Target, the translation repressor RelE from Candidatus Termititenax persephonae: MPKSKPDTELLVQAQEDIRKIVNYLSEQSTLAADNFIQKVWHALDQLALFPESAPVSKNVRLSGEKYRTLVLVYNYLLFYKIHKQTVIVYRILNGKRNYGEFV

Starting binder, a 125-residue nanobody (VHH): QVQLVESGGGVVQTGDSLMLSCTVSGHISSGYPVGWFRQTPRKQREFVAAISPAGSFTIYGNSVKGRFTVSRDNAKNMVYLRMNSLKPEDTAVYFCAVLRLVSISEPTEEDAEYWGQGTQVTVSS

Structure prediction before any mutation:
Amino acid sequence: MPKSKPDTELLVQAQEDIRKIVNYLSEQSTLAADNFIQKVWHALDQLALFPESAPVSKNVRLSGEKYRTLVLVYNYLLFYKIHKQTVIVYRILNGKRNYGEFV
Amino acid sequence: QVQLVESGGGVVQTGDSLMLSCTVSGHISSGYPVGWFRQTPRKQREFVAAISPAGSFTIYGNSVKGRFTVSRDNAKNMVYLRMNSLKPEDTAVYFCAVLRLVSISEPTEEDAEYWGQGTQVTVSS
């Protein structure tokens, strides 16, 4: 039985973050929700080719833990790490909140 | 308006390879992820494979992983499903669809929109 790991993984919490954001945006504009989804897919495309393309987090603790931050849209940030050539997406959070407590 | 048209289905033997094509048209065709699903009678559509808008990120259902490869050529507005080592269990109507993903892993038919009409693949013993 072959098992394979994807080159990119989204943790359960990151998937839930996406759902909550899409629900929030959809209440105001289906176009905004659609654009956010497209930006997430584009980010995954970017990271599949260039995993180190986003900077290490500016937050001192997250930087020490090697989190990288990719800017999405509507002030949302994607937080990820690279482990053995796999990109692991941990969270997607609004950059205007104190996200260090939630990563 | 987005339209998807599948082609390349047919009757093949166990162990054969087959390539399906999906023509994606509309003003936003290259900006969306595309998924392949398949359906046998009296079952919900089963997820087969998905590909990101630029083609760099792919997802496969467990039953086809290692045997099927999804790819795309955005200059031609085409998405392809290369099916190798075909088995009778792969017999189904195959559909392509645009994904409006809420979840990026384990897509289901509820994550998809703008379905094609389907193309039949039959794998003989």
């Amino acid at each position: 039985m072959p098992k394979s790991k994807p080159d990119t993984e989204l943790l359960v919490q990151a998937q839930e973050d996406i759902r909550k954001i899409v629900n929030y945006l959809s209440e105001q504009s289906t176009l905004a929700a659609d654009n956010f989804i497209q930006k997430v897919w584009h980010a995954l495309d970017q990271l599949a080719l260039f995993p180190e393309s986003a900077p290490v987090s500016k937050n001192v603790r997250l930087s020490g833990e090697k989190y990288r931050t990719l800017v999405l849209v509507y002030n949302y940030l994607l937080f990820y790490k690279i482990h053995k050539q796999t990109v692991i997406v941990y969270r997607i959070l609004n950059g205007k909140r104190n996200y260090g407590e939630f990563v | 308006q987005v339209q998807l048209v599948e082609s390349g289905g047919g009757v093949v033997q166990t162990g054969d390879s087959l390539m399906l094509s999906c023509t994606v048209s509309g003003h936003i065709s290259s900006g969306y992820p595309v998924g392949w699903f398949r359906q046998t009678p009296r079952k919900q559509r089963e997820f087969v494979a998905a590909i990101s808008p630029a083609g760099s990120f792919t997802i496969y259902g467990n039953s086809v992983k290692g045997r099927f490869t999804v790819s795309r050529d955005n200059a031609k507005n085409m998405v392809y499903l290369r099916m190798n080592s075909l088995k009778p269990e792969d017999t189904a109507v195959y559909f392509c669809a645009v994904l409006r993903l809420v979840s990026i892993s384990e897509p289901t038919e509820e994550d998809a929109e703008y379905w094609g009409q389907g193309t039949q693949v039959t794998v003989s013993s």

The site centred on a helical stretch of RelE, where Trp41 and its hydrophobic neighbours lay between the acidic Asp34 and Asp45, beside a strand carrying Thr8 and Leu10. The starting nanobody touched target Trp41 with all three CDR loops, while CDR2 reached Asp45 and CDR3 reached Asp34.

Residues are numbered sequentially along each chain, without an antibody scheme. Every structure and binding outcome here was computed, and none was measured. Each design was made from the best one so far, called the template.

## Design 1: positions 56 and 100

The mutations were serine 56 to lysine in CDR2 and arginine 100 to aspartate in CDR3. Ser56 had touched target Asp45 and Leu49, with a backbone hydrogen bond to Asp45, and Arg100 had formed a salt bridge with target Asp34. Owing to the pair, the modelled complex weakened, and the template was kept.

Lys56 retained the packing but lost the hydrogen bond, and Asp100 had no steady partner. New contacts from binder Phe57 to target Asp45 and binder Val102 to target Val22 apparently did not compensate.

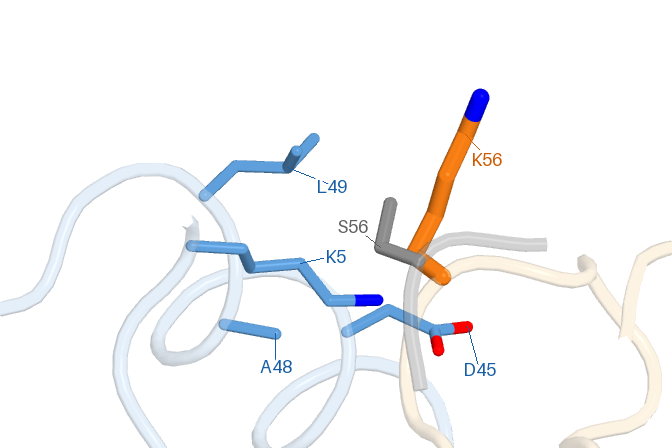
Serine 56 to lysine, with the old side chain gray, the new one orange, and target Lys5, Asp45, Ala48 and Leu49 blue. The close-ups each come from a single predicted structure, whose polar contacts are dashed; the description keeps to bonds found in a majority of the models.

## Design 2: positions 52 and 55

This design combined serine 52 to phenylalanine and glycine 55 to tyrosine in CDR2. Ser52 had rested on target Trp41 and hydrogen-bonded to Asp45, which Gly55 only grazed. The predicted effect on binding was strongly detrimental. No reliable binding arrangement emerged, perhaps because the rings crowded a loop lying close to the helix.

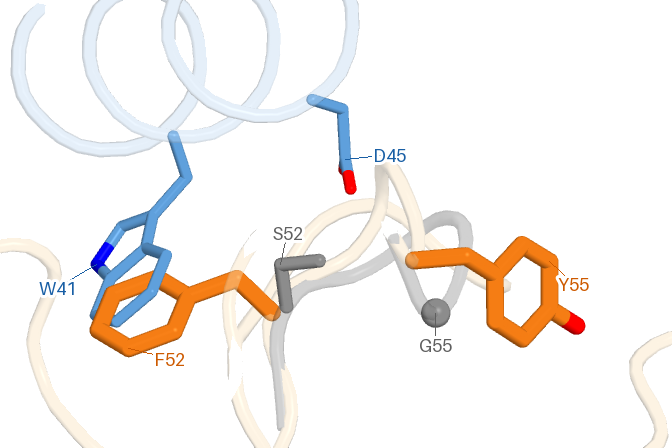
Serine 52 to phenylalanine and glycine 55 to tyrosine, overlaid on the template's pose by target Trp41 and Asp45.

## Design 3: positions 101 and 104

CDR3 received leucine 101 to isoleucine and isoleucine 104 to leucine. Leu101 had lain against target Trp41, and Ile104 against target Leu10. With both in place, the nanobody was predicted to bind better, and it became the template.

Ile101 made a backbone hydrogen bond to target Trp41, and Leu104 met target Thr8 and Trp41. Binder Phe57 reached target Ala48, binder Val102 reached target Ile37, and binder Ser56 gained a hydrogen bond to target Asp45 while leaving Leu49. Shifting the side-chain branch points may have seated the loop better, though neither mutation was tested alone.

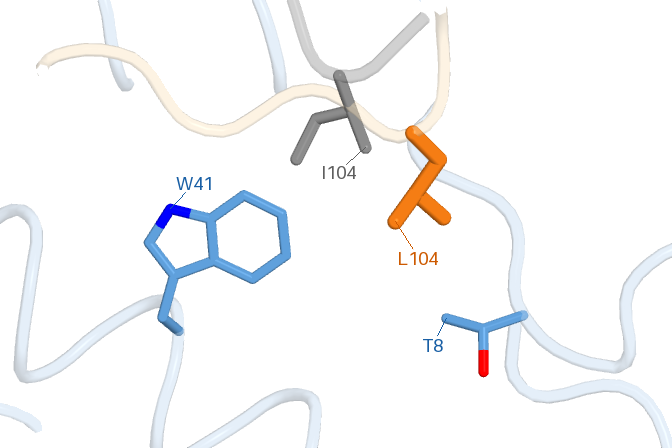
Isoleucine 104 to leucine near target Thr8 and Trp41, with the old binder laid onto the new pose.

## Design 4: position 54

Alanine 54 to aspartate changed a CDR2 residue that sat against target Asp45 and made a backbone hydrogen bond to it. Predicted binding strength was far lower than for the template. The nanobody could not be placed with confidence, plausibly because the two carboxylates repelled each other.

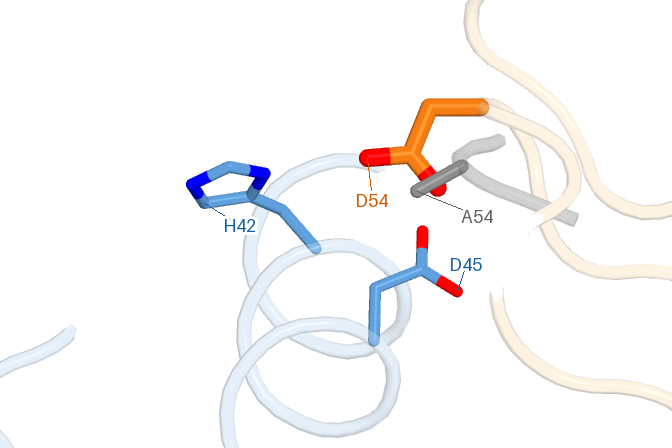
Alanine 54 to aspartate beside target His42 and Asp45.

## Design 5: position 101

Isoleucine 101 to valine shortened the CDR3 residue with the backbone hydrogen bond to target Trp41. This binder was expected to stick about as well as the template, which was retained. The bond survived, suggesting that isoleucine's extra carbon mattered little.

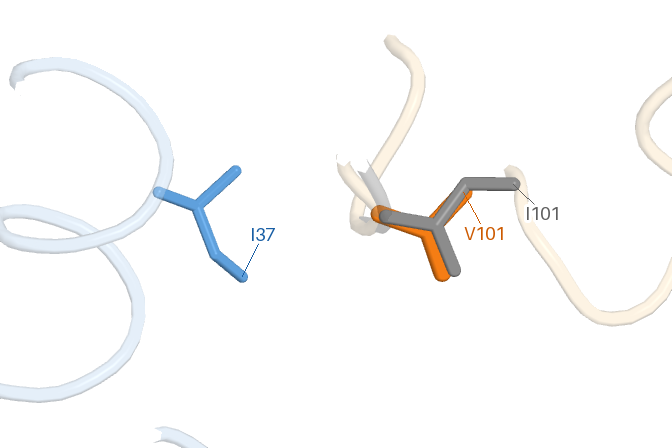
Isoleucine 101 to valine near target Ile37.

## Design 6: position 56

Serine 56 to aspartate replaced a residue hydrogen-bonded to target Asp45 through both backbone and side chain. With this mutation, computed affinity fell steeply. No dependable pose remained, probably because a hydroxyl donor had given way to a negative charge facing another.

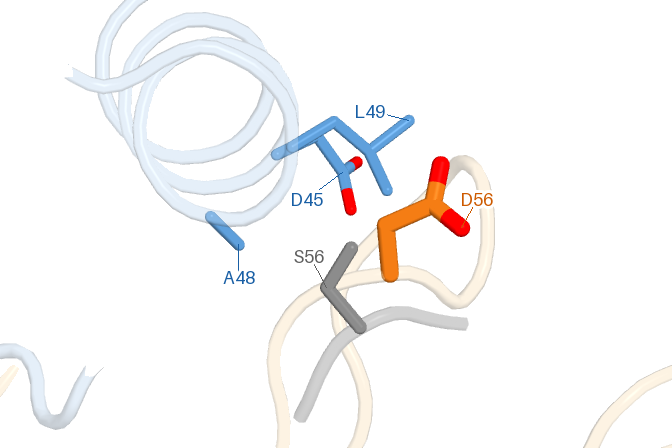
Serine 56 to aspartate beside target Asp45, Ala48 and Leu49.

## Design 7: positions 33 and 56

Proline 33 to leucine in CDR1 accompanied serine 56 to tyrosine. Pro33 had leaned on target Trp41, and Ser56 had bonded to target Asp45. Owing to these mutations, the predicted complex weakened greatly. Its arrangement became uncertain, and either larger side chain could have spoiled the fit.

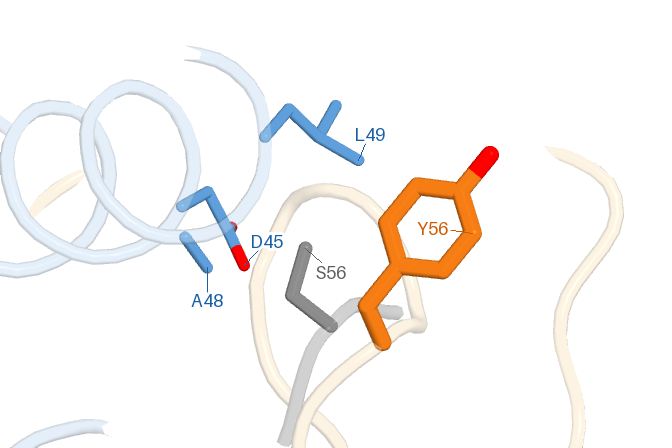
Serine 56 to tyrosine, overlaid on the template's pose by target Asp45, Ala48 and Leu49.

## Design 8: position 32

Tyrosine 32 to arginine replaced a CDR1 ring that rested against target Gln38. The effect on modelled binding was severely detrimental. No trustworthy pose was found, suggesting that a positive charge could not substitute for the ring's packing, even with target Asp34 nearby.

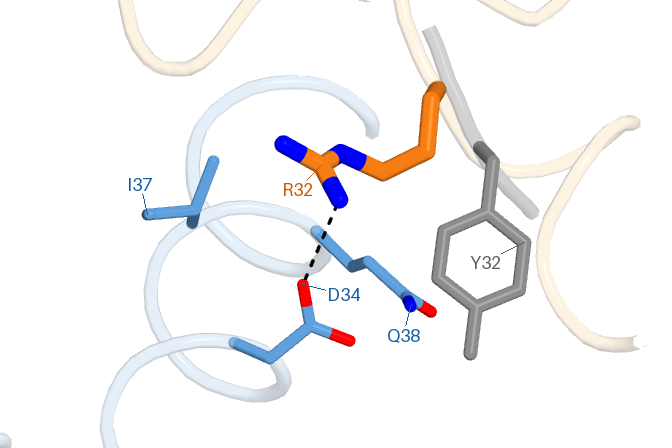
Tyrosine 32 to arginine near target Asp34, Ile37 and Gln38.

## Design 9: position 103

Serine 103 to glycine altered a CDR3 residue that only brushed target Trp41. With glycine in place, the nanobody was predicted to bind worse. Gly103 had no steady contact, binder Leu99 now met target Trp41, and binder Phe57 left target Ala48. These contacts do not clearly explain the loss, though glycine may have loosened the loop.

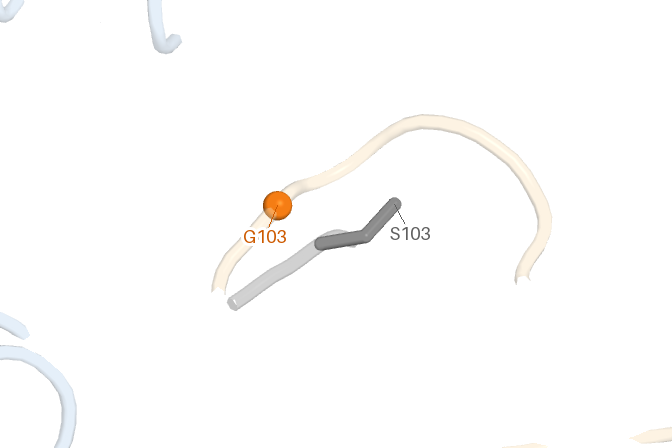
Serine 103 to glycine, with no target residue close enough to draw.

## Design 10: positions 31 and 57

The mutations were glycine 31 to leucine in CDR1 and phenylalanine 57 to tyrosine in CDR2. Gly31 had skimmed target Gln38 and His42, while Phe57 had packed against target Thr8, Leu44 and Ala48. Computed binding strength was far below the template's. The pose was unresolved, possibly through added bulk at 31 or a hydroxyl on a largely nonpolar patch.

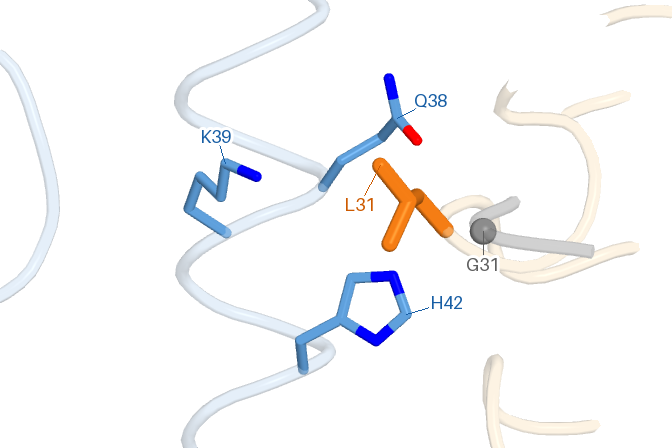
Glycine 31 to leucine, overlaid on the template's pose by target Gln38, Lys39 and His42.

## Design 11: positions 52 and 102

Serine 52 to arginine was paired with valine 102 to serine. Ser52 had engaged target Trp41 and Asp45, and Val102 of CDR3 had nestled among target Ile18, Ile37, Val40 and Trp41. The binder bearing both was expected to stick far worse than the template. It had no convincing placement. Arginine may have been too large for its space, or serine too polar for the hydrophobic pocket.

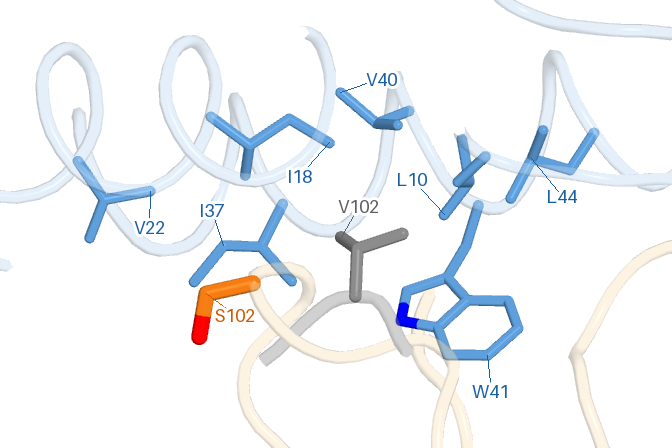
Valine 102 to serine, overlaid on the template's pose among target Ile18, Ile37, Val40 and Trp41.

## Design 12: positions 28 and 56

This design joined isoleucine 28 to valine in CDR1 with serine 56 to aspartate. Ile28 had scarcely reached target Gln38, whereas Ser56 had bonded to target Asp45. Where both were made, predicted affinity dropped sharply, with no reliable pose. Asp56 had done the same alone, so it was probably sufficient here.

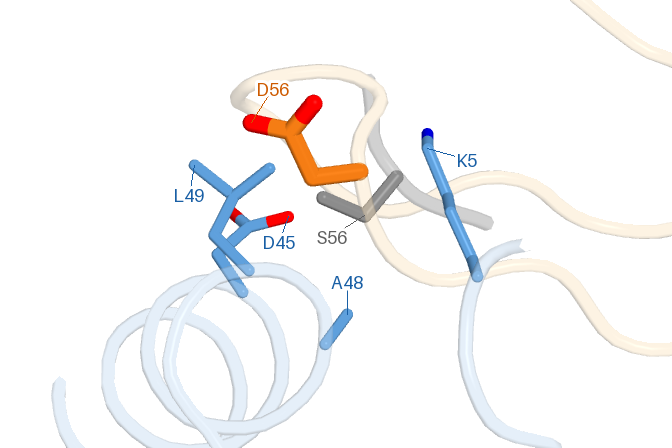
Serine 56 to aspartate near target Lys5, Asp45, Ala48 and Leu49.

## Design 13: positions 102 and 114

CDR3 received valine 102 to isoleucine and tyrosine 114 to arginine. Val102 had filled the pocket beside target Trp41, and Tyr114 had hydrogen-bonded to target Asp34. Owing to the pair, the modelled complex became much weaker.

Ile102 kept target Val40 and Trp41 but traded Ile18 and Ile37 for Leu10 and Leu44, and Arg114 found no steady partner. Binder Ile101 lost its bond to target Trp41, and binder Phe57 left target Ala48. Either mutation might have displaced CDR3.

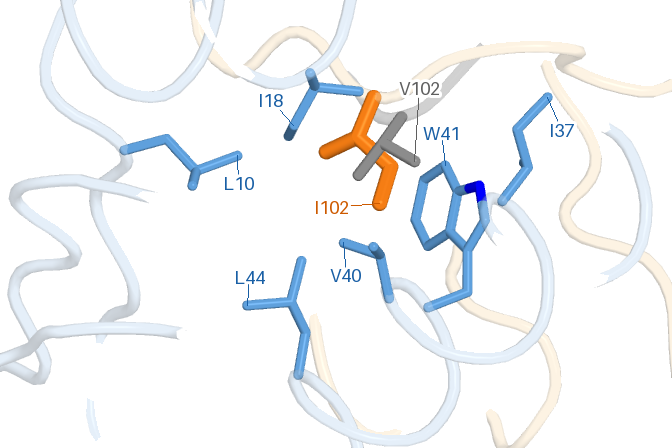
Valine 102 to isoleucine among target Leu10, Ile18, Ile37, Val40, Trp41 and Leu44.

## Design 14: position 53

Proline 53 to serine removed a CDR2 ring that lay against target Trp41 and His42. The predicted effect on binding was detrimental. Ser53 made only glancing contact with target Gln38, Trp41, His42 and Asp45, so proline likely supplied useful nonpolar surface and rigidity.

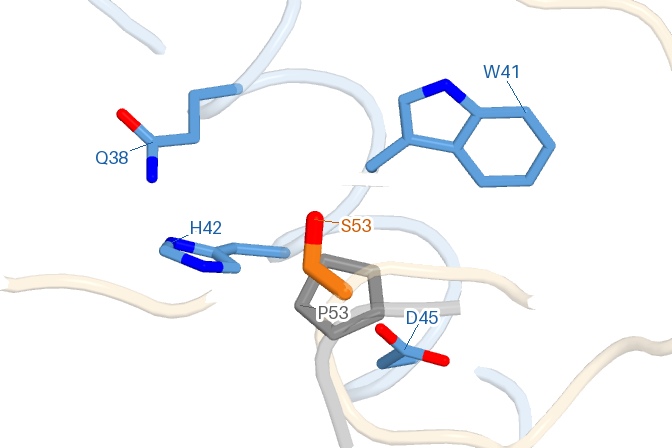
Proline 53 to serine near target Gln38, Trp41, His42 and Asp45.

## Design 15: positions 53 and 57

Here proline 53 to serine came with phenylalanine 57 to tyrosine. Pro53 had touched target Trp41 and His42, and Phe57 target Thr8, Leu44 and Ala48. With both in place, the nanobody was predicted to bind far worse, and its position was uncertain. The loss exceeded that from Ser53 alone, suggesting that the tyrosine hydroxyl added a penalty.

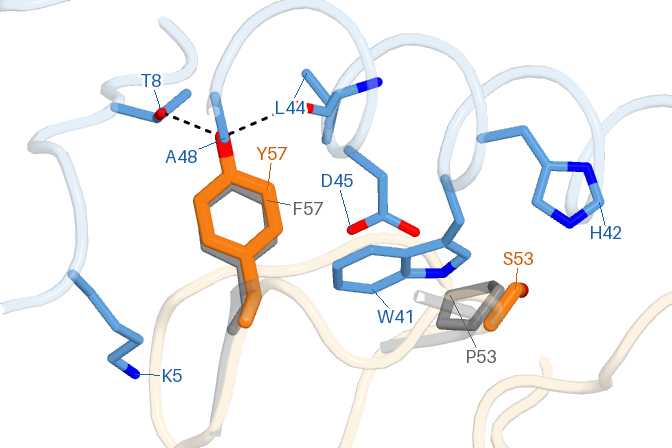
Phenylalanine 57 to tyrosine and proline 53 to serine near target Thr8, Trp41, His42, Leu44 and Ala48.

## Design 16: positions 31 and 102

The mutations were glycine 31 to isoleucine and valine 102 to leucine. Gly31 had grazed target Gln38 and His42, and Val102 had occupied the target's hydrophobic pocket. Modelled binding strength was much lower than for the template. No credible pose emerged, perhaps because of crowding at either position.

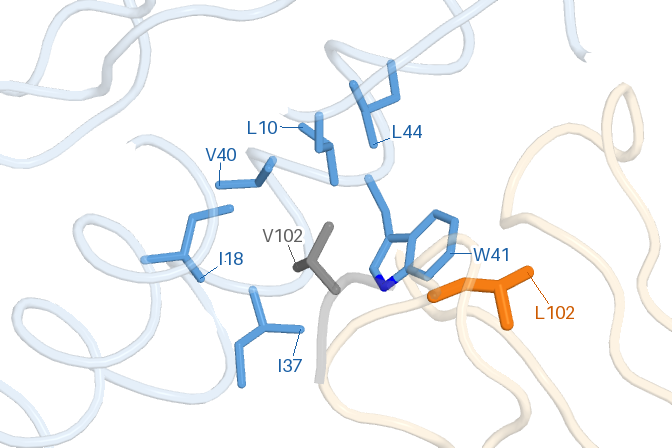
Valine 102 to leucine, overlaid on the template's pose among target Ile18, Ile37, Val40 and Trp41.

## Design 17: position 102

Valine 102 to phenylalanine enlarged the side chain lying among target Ile18, Ile37, Val40 and Trp41. This binder was expected to stick far worse than the template.

Phe102 retained only target Ile18. Hydrogen bonds from binder Ser56 to target Asp45 and binder Ile101 to target Trp41 were lost, as was binder Phe57's contact with target Ala48. The ring was probably too big for the pocket and disturbed both loops.

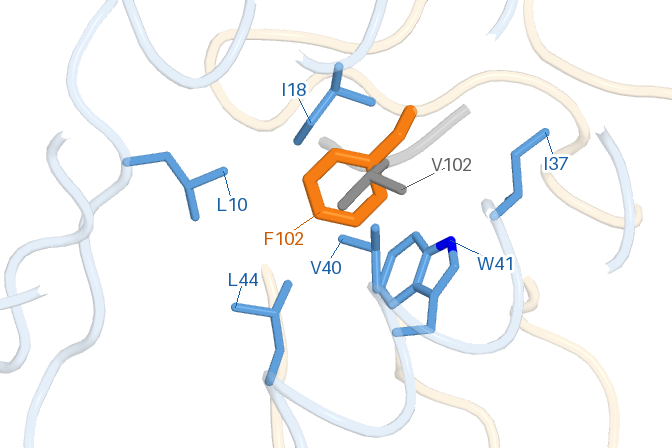
Valine 102 to phenylalanine among target Ile18, Ile37, Val40 and Trp41.

## Design 18: position 57

Phenylalanine 57 to isoleucine replaced the ring covering target Thr8, Leu44 and Ala48. With this mutation, predicted affinity climbed, and the design became the template.

Ile57 held target Leu44 and Ala48. Binder Tyr32 gained a hydrogen bond to target Asp34 and contact with Ile37, and binder Ser56 regained target Leu49. Binder Glu113 also no longer sat close to the like charge of target Asp34. A smaller hydrophobic side chain may have let the whole nanobody settle more comfortably.

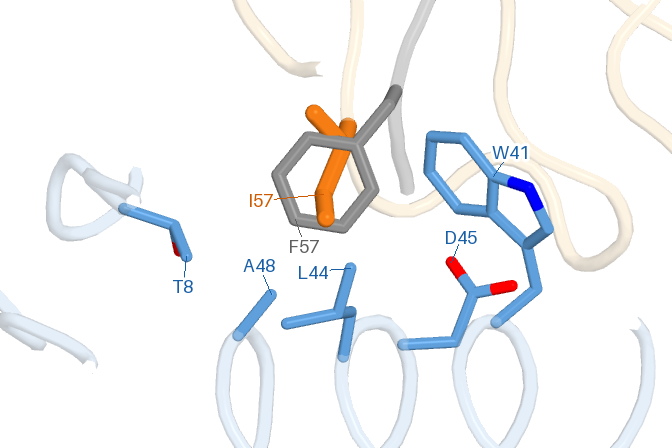
Phenylalanine 57 to isoleucine near target Thr8, Trp41, Leu44, Asp45 and Ala48.

## Design 19: positions 56 and 100

This design combined serine 56 to glutamine and arginine 100 to proline. Ser56 had touched target Asp45 and Leu49, with a backbone hydrogen bond to Asp45, and Arg100 had formed a salt bridge with target Asp34. Owing to the pair, the modelled complex strengthened, and both mutations were kept.

Gln56 preserved serine's contacts and added a backbone hydrogen bond with target Lys5, while Pro100 only brushed target Ile37. The added bond or a stiffer CDR3 may have outweighed the lost salt bridge, but the contributions were not separated.

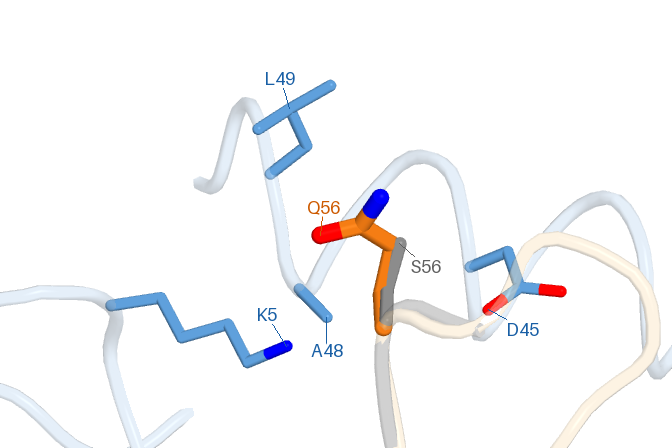
Serine 56 to glutamine near target Lys5, Asp45, Ala48 and Leu49.

## The resulting nanobody

Design 19 was the best overall, with a confidently modelled interface and far better predicted binding than the start. It carried serine 56 to glutamine, phenylalanine 57 to isoleucine, arginine 100 to proline, leucine 101 to isoleucine and isoleucine 104 to leucine.

Final sequence: QVQLVESGGGVVQTGDSLMLSCTVSGHISSGYPVGWFRQTPRKQREFVAAISPAGQITIYGNSVKGRFTVSRDNAKNMVYLRMNSLKPEDTAVYFCAVLPIVSLSEPTEEDAEYWGQGTQVTVSS

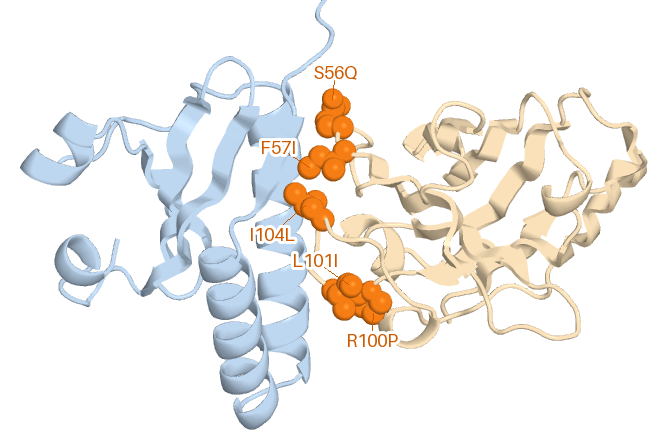
The final complex, with RelE pale blue, the nanobody pale orange and side chains that differ from the start as orange spheres.

## What RelE wants from a binder

The predictions favored surrounding target Trp41 with compact nonpolar residues: binder Pro33, Pro53, Val102 and Leu104, plus a backbone hydrogen bond from isoleucine or valine at 101. Valine suited the pocket at 102, where every replacement design fared far worse, although only phenylalanine was tested alone. At binder position 57, isoleucine was preferred to phenylalanine against target Leu44 and Ala48.

Around target Asp45, they favored neutral hydrogen-bonding partners: small Ser52 and Ala54, with serine or glutamine at 56. Near target Asp34, Ile37 and Gln38 they favored binder Tyr32, while the salt bridge from position 100 was dispensable in the final design.

The predictions argued against aspartate at binder positions 54 and 56, arginine at 32, phenylalanine at 102, and the potentially loop-loosening serine at 53 and glycine at 103. Bulky residues at 31, 33, 52 and 55 and tyrosine at 56 or 57 also looked unfavorable, though that evidence came only from paired mutations.